Substitutions in a nanobody designed against YoeB

The target is the endoribonuclease YoeB from Acaryochloris. The site is a patch of beta sheet and adjoining loops, where exposed hydrophobic side chains are bordered by polar and charged ones. All structures and binding effects described here are computed, and none has been measured.

Target sequence: MSKRKSNISDQPLTVFRRYANLSPQFREDLKALAQTEPKLYDRTWVIIDNTLEDPFKGIGKPEPLKHIGSDIWSRRLSHEHRIVYVVRDERIDFIQAKYHY

Starting nanobody sequence: QVQLVESGGGMVQPGGSLRLSCAASGFILSDYWMSWVRRAPGKGPEWVSTILGPSGVTSYADSVKGRFTISRDNAKNTLYLQMNSLKPEDTALYYCARIDWINGLPVYSHWGQGTQVTVSS

Predicted structure:
Amino acid sequence: MSKRKSNISDQPLTVFRRYANLSPQFREDLKALAQTEPKLYDRTWVIIDNTLEDPFKGIGKPEPLKHIGSDIWSRRLSHEHRIVYVVRDERIDFIQAKYHY
Amino acid sequence: QVQLVESGGGMVQPGGSLRLSCAASGFILSDYWMSWVRRAPGKGPEWVSTILGPSGVTSYADSVKGRFTISRDNAKNTLYLQMNSLKPEDTALYYCARIDWINGLPVYSHWGQGTQVTVSS
């Protein structure tokens, strides 16, 4: 593990996924989607997996919310909902999957 | 009515510290995304830091990382910005702002009137 980190310019020799941290709000959103929107529930897991693979590119039109945070991103889950996440060095903090007022 | 009132600004020497407060009324502060935004003389608004609603997850502009800390006291319904190692470039009018989700986009919906921070030798 340590040997891989020392020698490569832009990326490590072996790219390791960040781990997912699902906030309490995100867990509540998952439960709600599982009960009422099972297709969106399945898509949420697809987007989580894709986000862990590359937080900046992929499914759901990833876009930074730079006006409110330099490391805060969103991906479109549906016309009504976005998955919001914060990119850290070793993890991704998944914040919410549904609109909340 | 939603109100945000900033305080704690003042004059300090470079390297000094200040803690800003933002007293919120009319809503539960911890339910919302909240930001500190500053406006330097002759410049537009610059985002400083955000704390995300119930999660409490924080984010900082590169220019303040390691020096500033956003926090809140839910019992007092108050947002804080602890500013350490202040530089002349930090001189600005500092606002707290509430973020609402409108049509799937986060927007600054309510602002305080600001508190002045002046860093000079």
């Amino acid at each position: 593990m340590s040997k891989r980190k020392s020698n490569i310019s832009d990326q490590p020799l072996t790219v390791f996924r960040r781990y997912a941290n699902l906030s309490p709000q995100f867990r509540e959103d998952l439960k709600a989607l599982a009960q009422t929107e099972p297709k969106l529930y399945d898509r949420t897991w697809v987007i989580i997996d894709n986000t862990l693979e590359d937080p900046f590119k992929g499914i759901g039109k990833p876009e930074p919310l730079k006006h409110i945070g330099s490391d805060i991103w969103s991906r479109r889950l549906s016309h009504e909902h976005r998955i919001v996440y914060v990119v850290r060095d070793e993890r991704i903090d998944f914040i919410q999957a549904k609109y909340h007022y | 009515q939603v109100q945000l009132v900033e305080s704690g600004g003042g004059m300090v020497q470079p390297g000094g510290s200040l803690r800003l407060s933002c007293a919120a009324s009319g809503f539960i502060l911890s339910d919302y995304w909240m930001s500190w935004v500053r406006r330097a003389p002759g410049k537009g608004p610059e985002w400083v830091s955000t704390i995300l609603g119930p999660s409490g997850v924080t984010s900082y502009a590169d220019s303040v990382k390691g020096r500033f800390t956003i926090s809140r006291d839910n019992a007092k319904n108050t947002l804080y910005l602890q500013m350490n190692s202040l530089k002349p470039e930090d001189t600005a009018l500092y606002y707290c702002a509430r973020i609402d989700w409108i049509n799937g986009l986060p927007v600054y919906s309510h602002w305080g009137q600001g508190t002045q921070v002046t860093v000079s030798s």

Residues are numbered sequentially along each chain, not by an antibody scheme. At the start, binder Trp33 (CDR1), Trp47 (framework), and Ile99, Pro106 and Tyr108 (CDR3) surround target Ile68. Binder Leu52 and Val57 (CDR2) lie on the sheet near target Ile95, while binder Trp101 (CDR3) meets target Val84 and Tyr99. Each trial modifies the template, meaning the best nanobody so far, and is compared with it.

In trial 1, Pro54Ala is predicted to be neutral, and the template stays. Proline and alanine at this CDR2 position both only graze target Gln25, so the proline ring appears to contribute little.

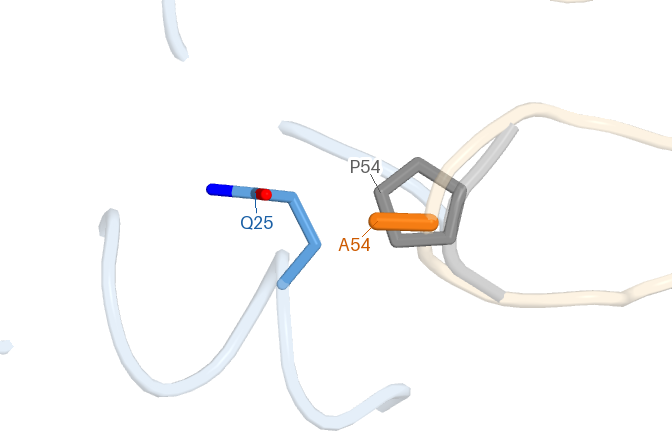
Pro54Ala beside target Gln25, with the old side chain in gray, the new one in orange and the target in blue. The close-ups each come from a single predicted structure, whose polar contacts are dashed; the text goes by what most predictions agree on, which may be fewer bonds.

Trial 2, Tyr32Asp+Trp33Gln+Ser59Asn, ranks far worse and is discarded. In the template, binder Tyr32 has no stable contact, Trp33 rests on target Ile68, Ile72 and Val84, and Ser59 hydrogen-bonds to target Asp71 and touches Ile72. The variant cannot be placed reliably on the target, so its contacts are unknown. Exchanging an aromatic ring for a polar amide over a hydrophobic patch is a plausible cause, but the substitutions are not separated.

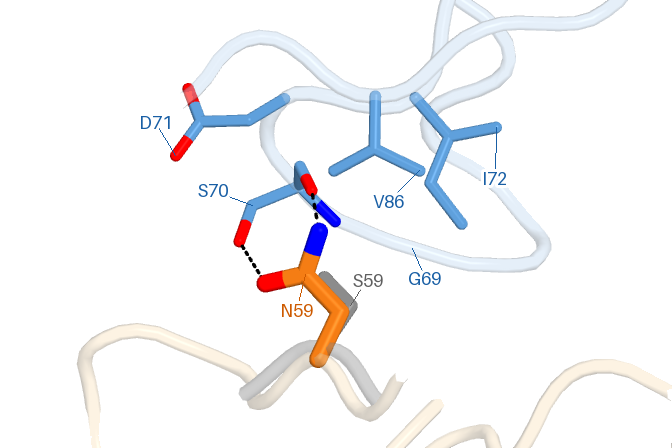
Ser59Asn with target Gly69, Ser70, Asp71, Ile72 and Val86.

With Ser35Arg+Gly104Tyr+Tyr108Arg in trial 3, computed binding goes down, and the template is kept. Binder Ser35 scarcely reaches target Ile68, whereas Arg35 hydrogen-bonds to the backbone of target His67. Tyr104 lies against target Glu80 and Tyr99 but lacks the glycine's backbone hydrogen bonds to target Arg82 and Tyr99. Arg108 makes no lasting contact, giving up the tyrosine's bond to the His67 backbone and its packing against Ile68. The new contacts seem not to repay those lost.

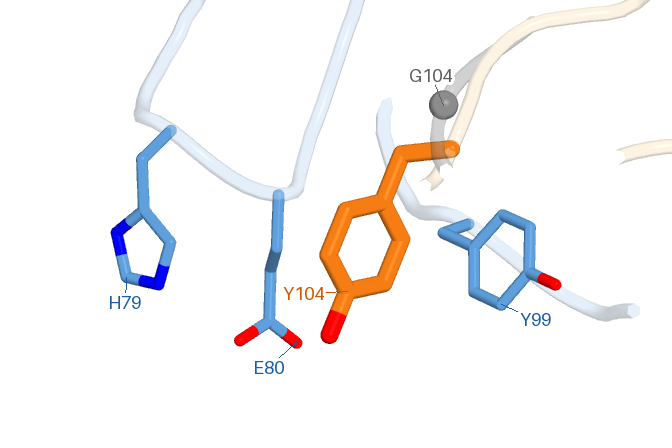
Gly104Tyr with target His79, Glu80 and Tyr99.

Asn103Gly, in trial 4, is predicted to be tolerated but is not carried forward. The CDR3 asparagine only brushes target Tyr99 and the glycine has no stable contact, suggesting that this side chain is dispensable.

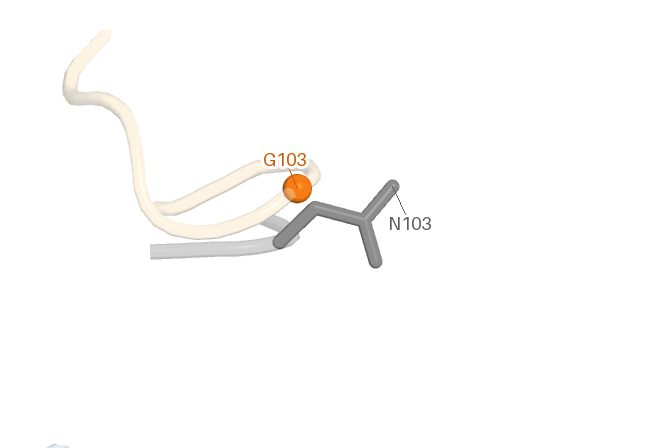
Asn103Gly, with no target residue near enough to be drawn.

In trial 5, Leu105Arg is predicted to be beneficial and enters the template. The CDR3 leucine hardly reaches target Arg82, while the arginine forms a salt bridge with target Glu63. That pairing presumably outweighs both the new positive charge close to Arg82 and a lost contact between binder Val57 and target Val86.

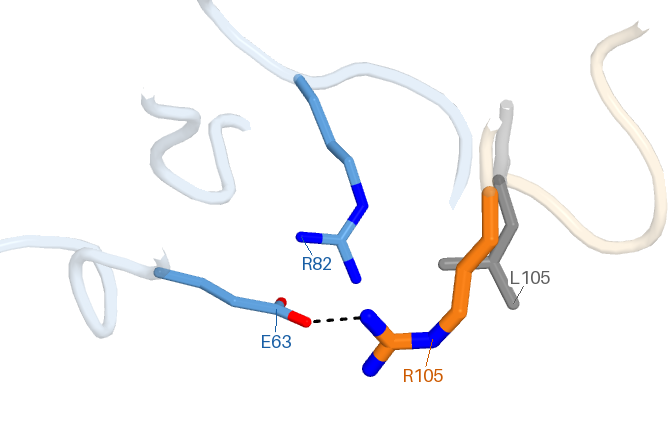
Leu105Arg with target Glu63 and Arg82.

Trial 6 introduces Trp33Phe, and computed binding goes up, making this the template. Both rings contact target Ile68 and Val84, but phenylalanine exchanges target Ile72 for Ile95 and Gln96. Binder Val57, Trp101 and Pro106 also gain packing against target Asp93, Leu65 and His67, respectively. The smaller ring may let the surrounding loops settle more closely while still covering the hydrophobic patch.

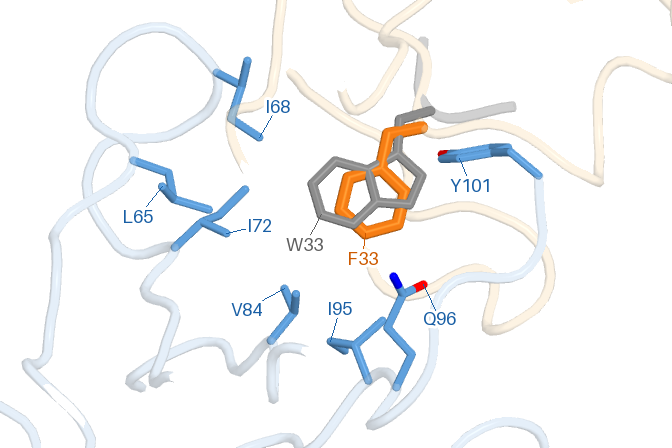
Trp33Phe among target Ile68, Ile72, Val84, Ile95 and Gln96.

Phe33Val, in trial 7, is predicted to be strongly deleterious, so phenylalanine stays. Valine only grazes target Ile68 and no longer reaches Val84, Ile95 or Gln96. Other contacts shift, and the backbone bond from binder Thr58 to target Arg88 is lost. Hydrophobicity alone appears insufficient here without the reach and flat face of a ring.

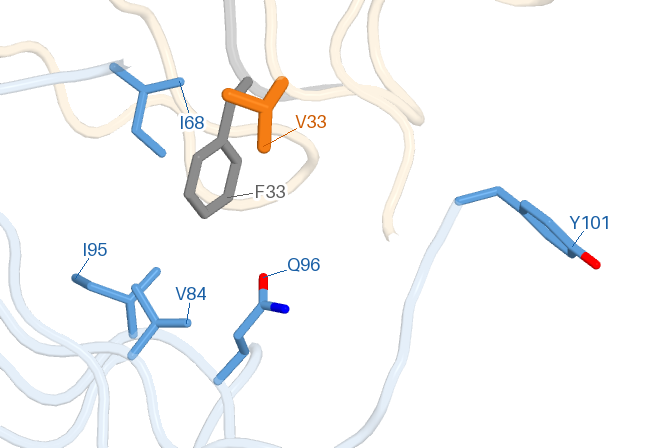
Phe33Val with target Ile68, Val84, Ile95 and Gln96.

In trial 8, Val57Ile ranks about the same and is not adopted. Either side chain sits against target Asp93 and Ile95, and the extra carbon finds no new partner.

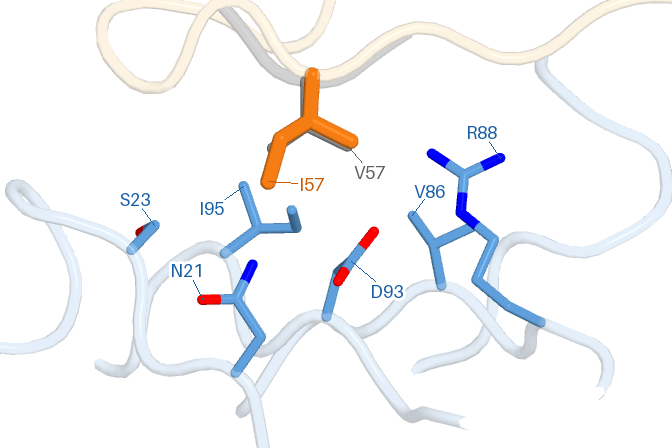
Val57Ile near target Val86, Arg88, Asp93 and Ile95.

Trial 9, Ser35Thr+Leu52Val+Tyr108Phe, is predicted to be severely damaging and is dropped. Thr35 loses the serine's faint contact with target Ile68, and the shorter Val52 keeps target Ile95 but loses Ile72. Phe108 still meets Ile68 but leaves target His67, having no hydroxyl to bond to its backbone. Binder Gly104 also loses its backbone bonds to target Arg82 and Tyr99. The cost may be spread over these losses and cannot be assigned to one substitution.

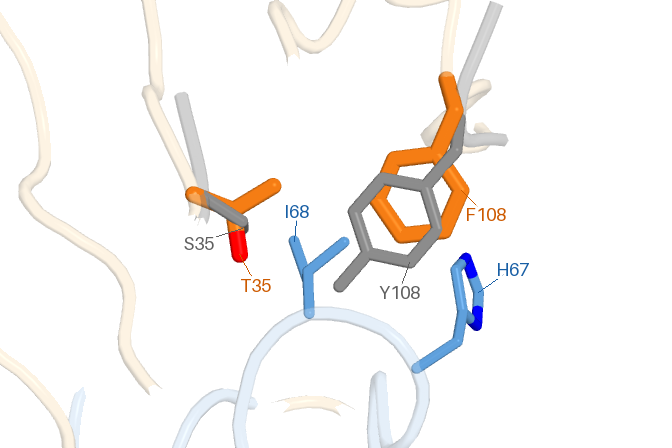
Tyr108Phe and Ser35Thr with target His67 and Ile68.

Thr50Val+Leu52Tyr+Thr58Tyr, in trial 10, leaves computed binding about level, and the template stands. Val50 touches target Ile68 but cannot make the threonine's hydrogen bond to its backbone, and binder Trp47 loses its own bond there. Tyr52 now bonds to that backbone and adds target Val86 to the leucine's contacts with Ile72 and Ile95. Position 58 keeps its backbone bond to target Arg88. Gains and losses may cancel, with Tyr52 taking over a polar role from its neighbors.

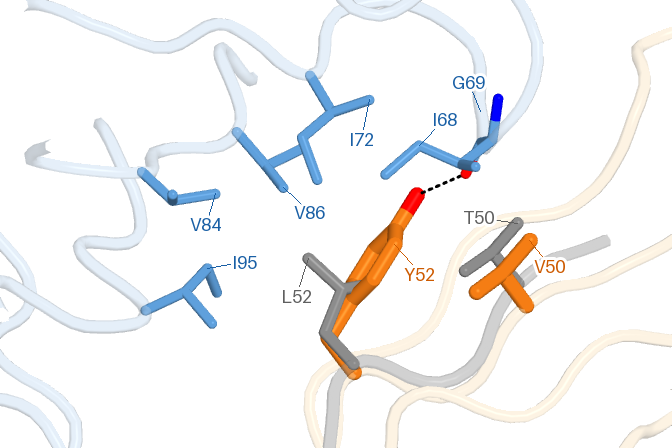
Leu52Tyr and Thr50Val with target Ile68, Ile72, Val86 and Ile95.

In trial 11, Trp101Arg ranks worse and is rejected. The binder tryptophan spans target Leu65, Val84, Tyr99 and Tyr101 and hydrogen-bonds to the last of these. Arginine retains only Tyr99, and binder Gly104 loses its backbone bond to that residue. A flexible, charged chain is probably a poor match for this aliphatic and aromatic surface.

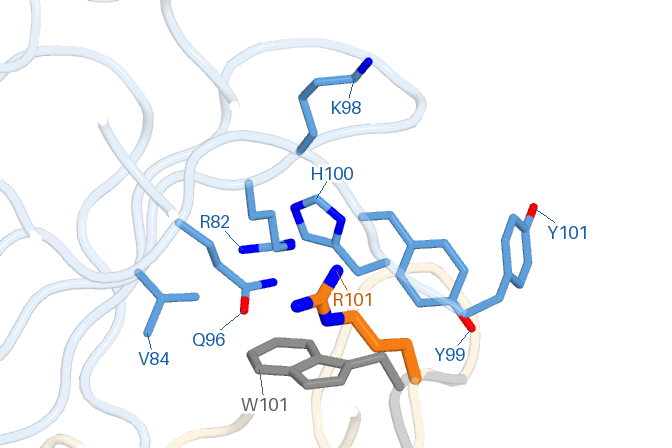
Trp101Arg with target Arg82, Val84, Tyr99 and Tyr101.

With Thr50Val+Val57Tyr+Tyr108Trp in trial 12, computed binding goes down sharply, and the template is unchanged. Val50 again trades a hydrogen bond to target Ile68 for packing. Tyr57 leaves target Asp93, bonds to Asp71 and covers Ile72, Val86 and Ile95, while binder Leu52 loses target Ile95 and binder Thr58 loses target Arg88. Trp108 only skims target His67 and Ile68, which the tyrosine engages closely. The larger rings may fit poorly, although neither is tested alone.

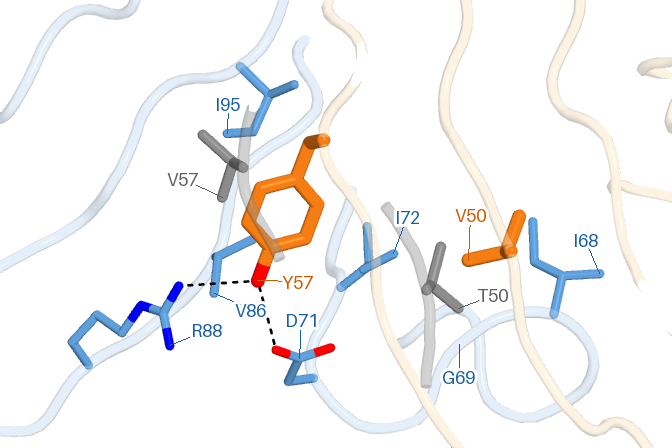
Val57Tyr and Thr50Val with target Ile68, Asp71, Ile72, Val86 and Ile95.

Trial 13, Phe33Tyr+Pro54Arg+Val107Glu, is predicted to be advantageous and becomes the template. Tyr33 preserves the phenylalanine's packing and adds a hydrogen bond to target Gln96. Where proline only grazes target Gln25, Arg54 lies along it, hydrogen-bonds to it and forms a salt bridge with target Glu28. Position 107 remains at the fringe of target His67, and a few other CDR3 contacts are lost or exchanged. The new polar contacts at 33 and 54 are a likely explanation, but individual contributions are unresolved.

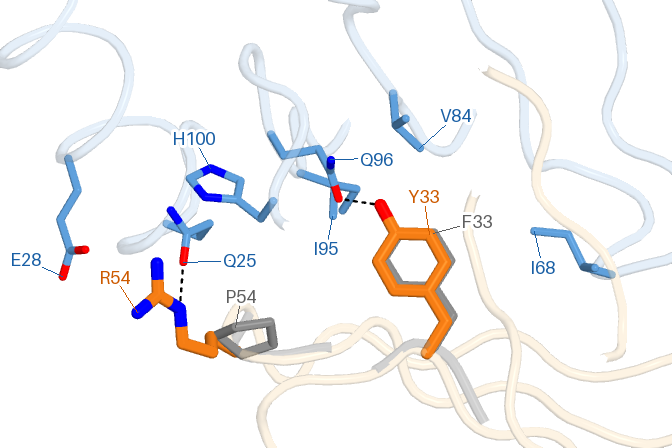
Phe33Tyr and Pro54Arg with target Gln25, Glu28, Ile68, Val84, Ile95 and Gln96.

Ile28Lys+Gly53Ser+Arg105Lys, in trial 14, is predicted to be deleterious and is not kept. Binder position 28 has no stable contact before or after, and Ser53 gains only a marginal one with target Gln96. Lys105 keeps the positive charge but loses the salt bridge to target Glu63, and binder Arg54 loses its packing against target Gln25. Arginine's longer reach and forked end may matter at 105, though the accompanying substitutions could also contribute.

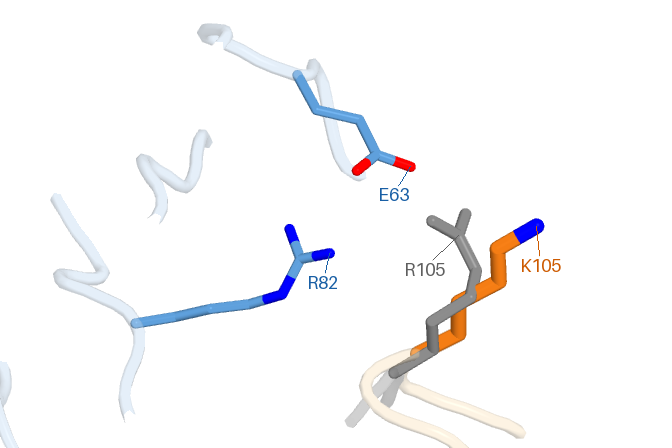
Arg105Lys with target Glu63 and Arg82.

In trial 15, Glu107Thr is predicted to be neutral, and glutamate stays. Both residues make only glancing contact with target His67. Binder Pro106 regains packing against His67, while the salt bridge from binder Arg54 to target Glu28 disappears. Neither that bridge nor the charge at 107 therefore seems essential.

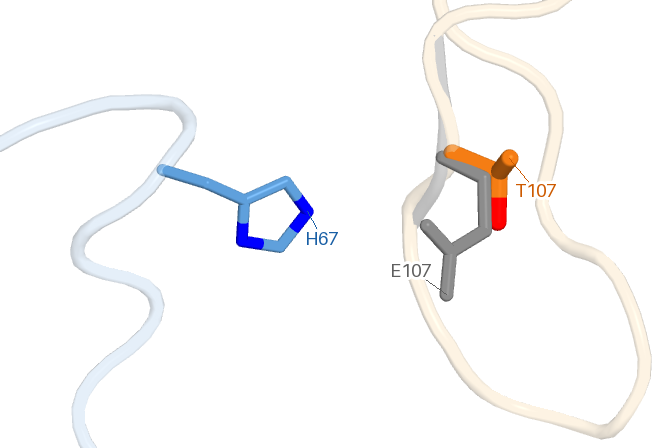
Glu107Thr beside target His67.

Trial 16 tests Thr58Tyr alone, which is predicted to be tolerated and leaves the template as it is. Both residues bond to target Arg88 through their backbone, which probably explains why the side chain matters little.

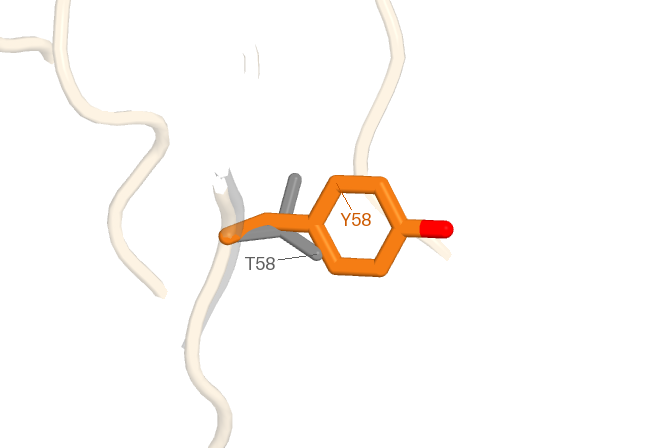
Thr58Tyr, with no target residue close enough to be shown.

Ser35Arg, in trial 17, ranks far worse and is discarded. As in trial 3, arginine replaces a faint contact with target Ile68 by a hydrogen bond to the backbone of target His67. Binder Tyr108, however, loses both its bond to that backbone and its packing against His67, and binder Val57 loses target Asp93. The bulky, charged side chain appears to win its bond by disrupting a more favorable arrangement.

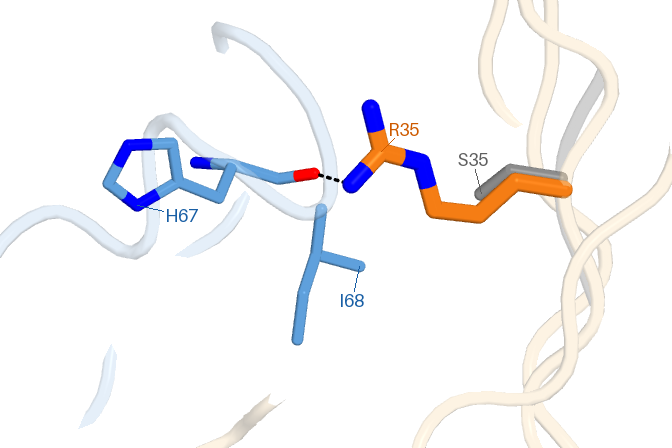
Ser35Arg with target His67 and Ile68.

The best design is that of trial 13, which differs from the start by Trp33Tyr+Pro54Arg+Leu105Arg+Val107Glu. It ranks far better than the starting nanobody, and its interface is predicted with confidence.

Final sequence: QVQLVESGGGMVQPGGSLRLSCAASGFILSDYYMSWVRRAPGKGPEWVSTILGRSGVTSYADSVKGRFTISRDNAKNTLYLQMNSLKPEDTALYYCARIDWINGRPEYSHWGQGTQVTVSS

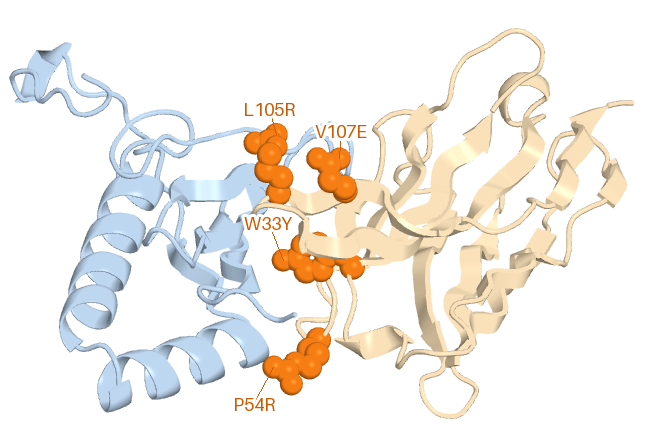
The whole final complex, with the target in pale blue, the binder in pale orange and the side chains that differ from the start as orange spheres.

The predictions favor a binder that encloses target Ile68, covers the hydrophobic sheet beside it and hydrogen-bonds to the backbone of target His67 and Ile68. In the binder, this means a single aromatic ring at 33, tryptophan at 101 and a small residue at 35. Tyrosine at 108 and glycine at 104 also seem worth keeping, although they are changed only in combinations. Binder Trp47, Ile99 and Pro106 complete the enclosure but are never varied, while Thr50, Leu52 and a valine or isoleucine at 57 cover the sheet. At the rim, the predictions favor arginine at 105, facing target Glu63, and less certainly arginine at 54, facing target Gln25 and Glu28. Binder positions 58, 103 and 107 tolerate the replacements tried.

The predictions argue against a short side chain at 33 and against arginine at 35 or 101. They also disfavor the tested combinations that replace Tyr108 or Arg105, and more generally any new contact made at the expense of the established packing and backbone bonds around target His67 and Ile68, unless those are replaced in kind.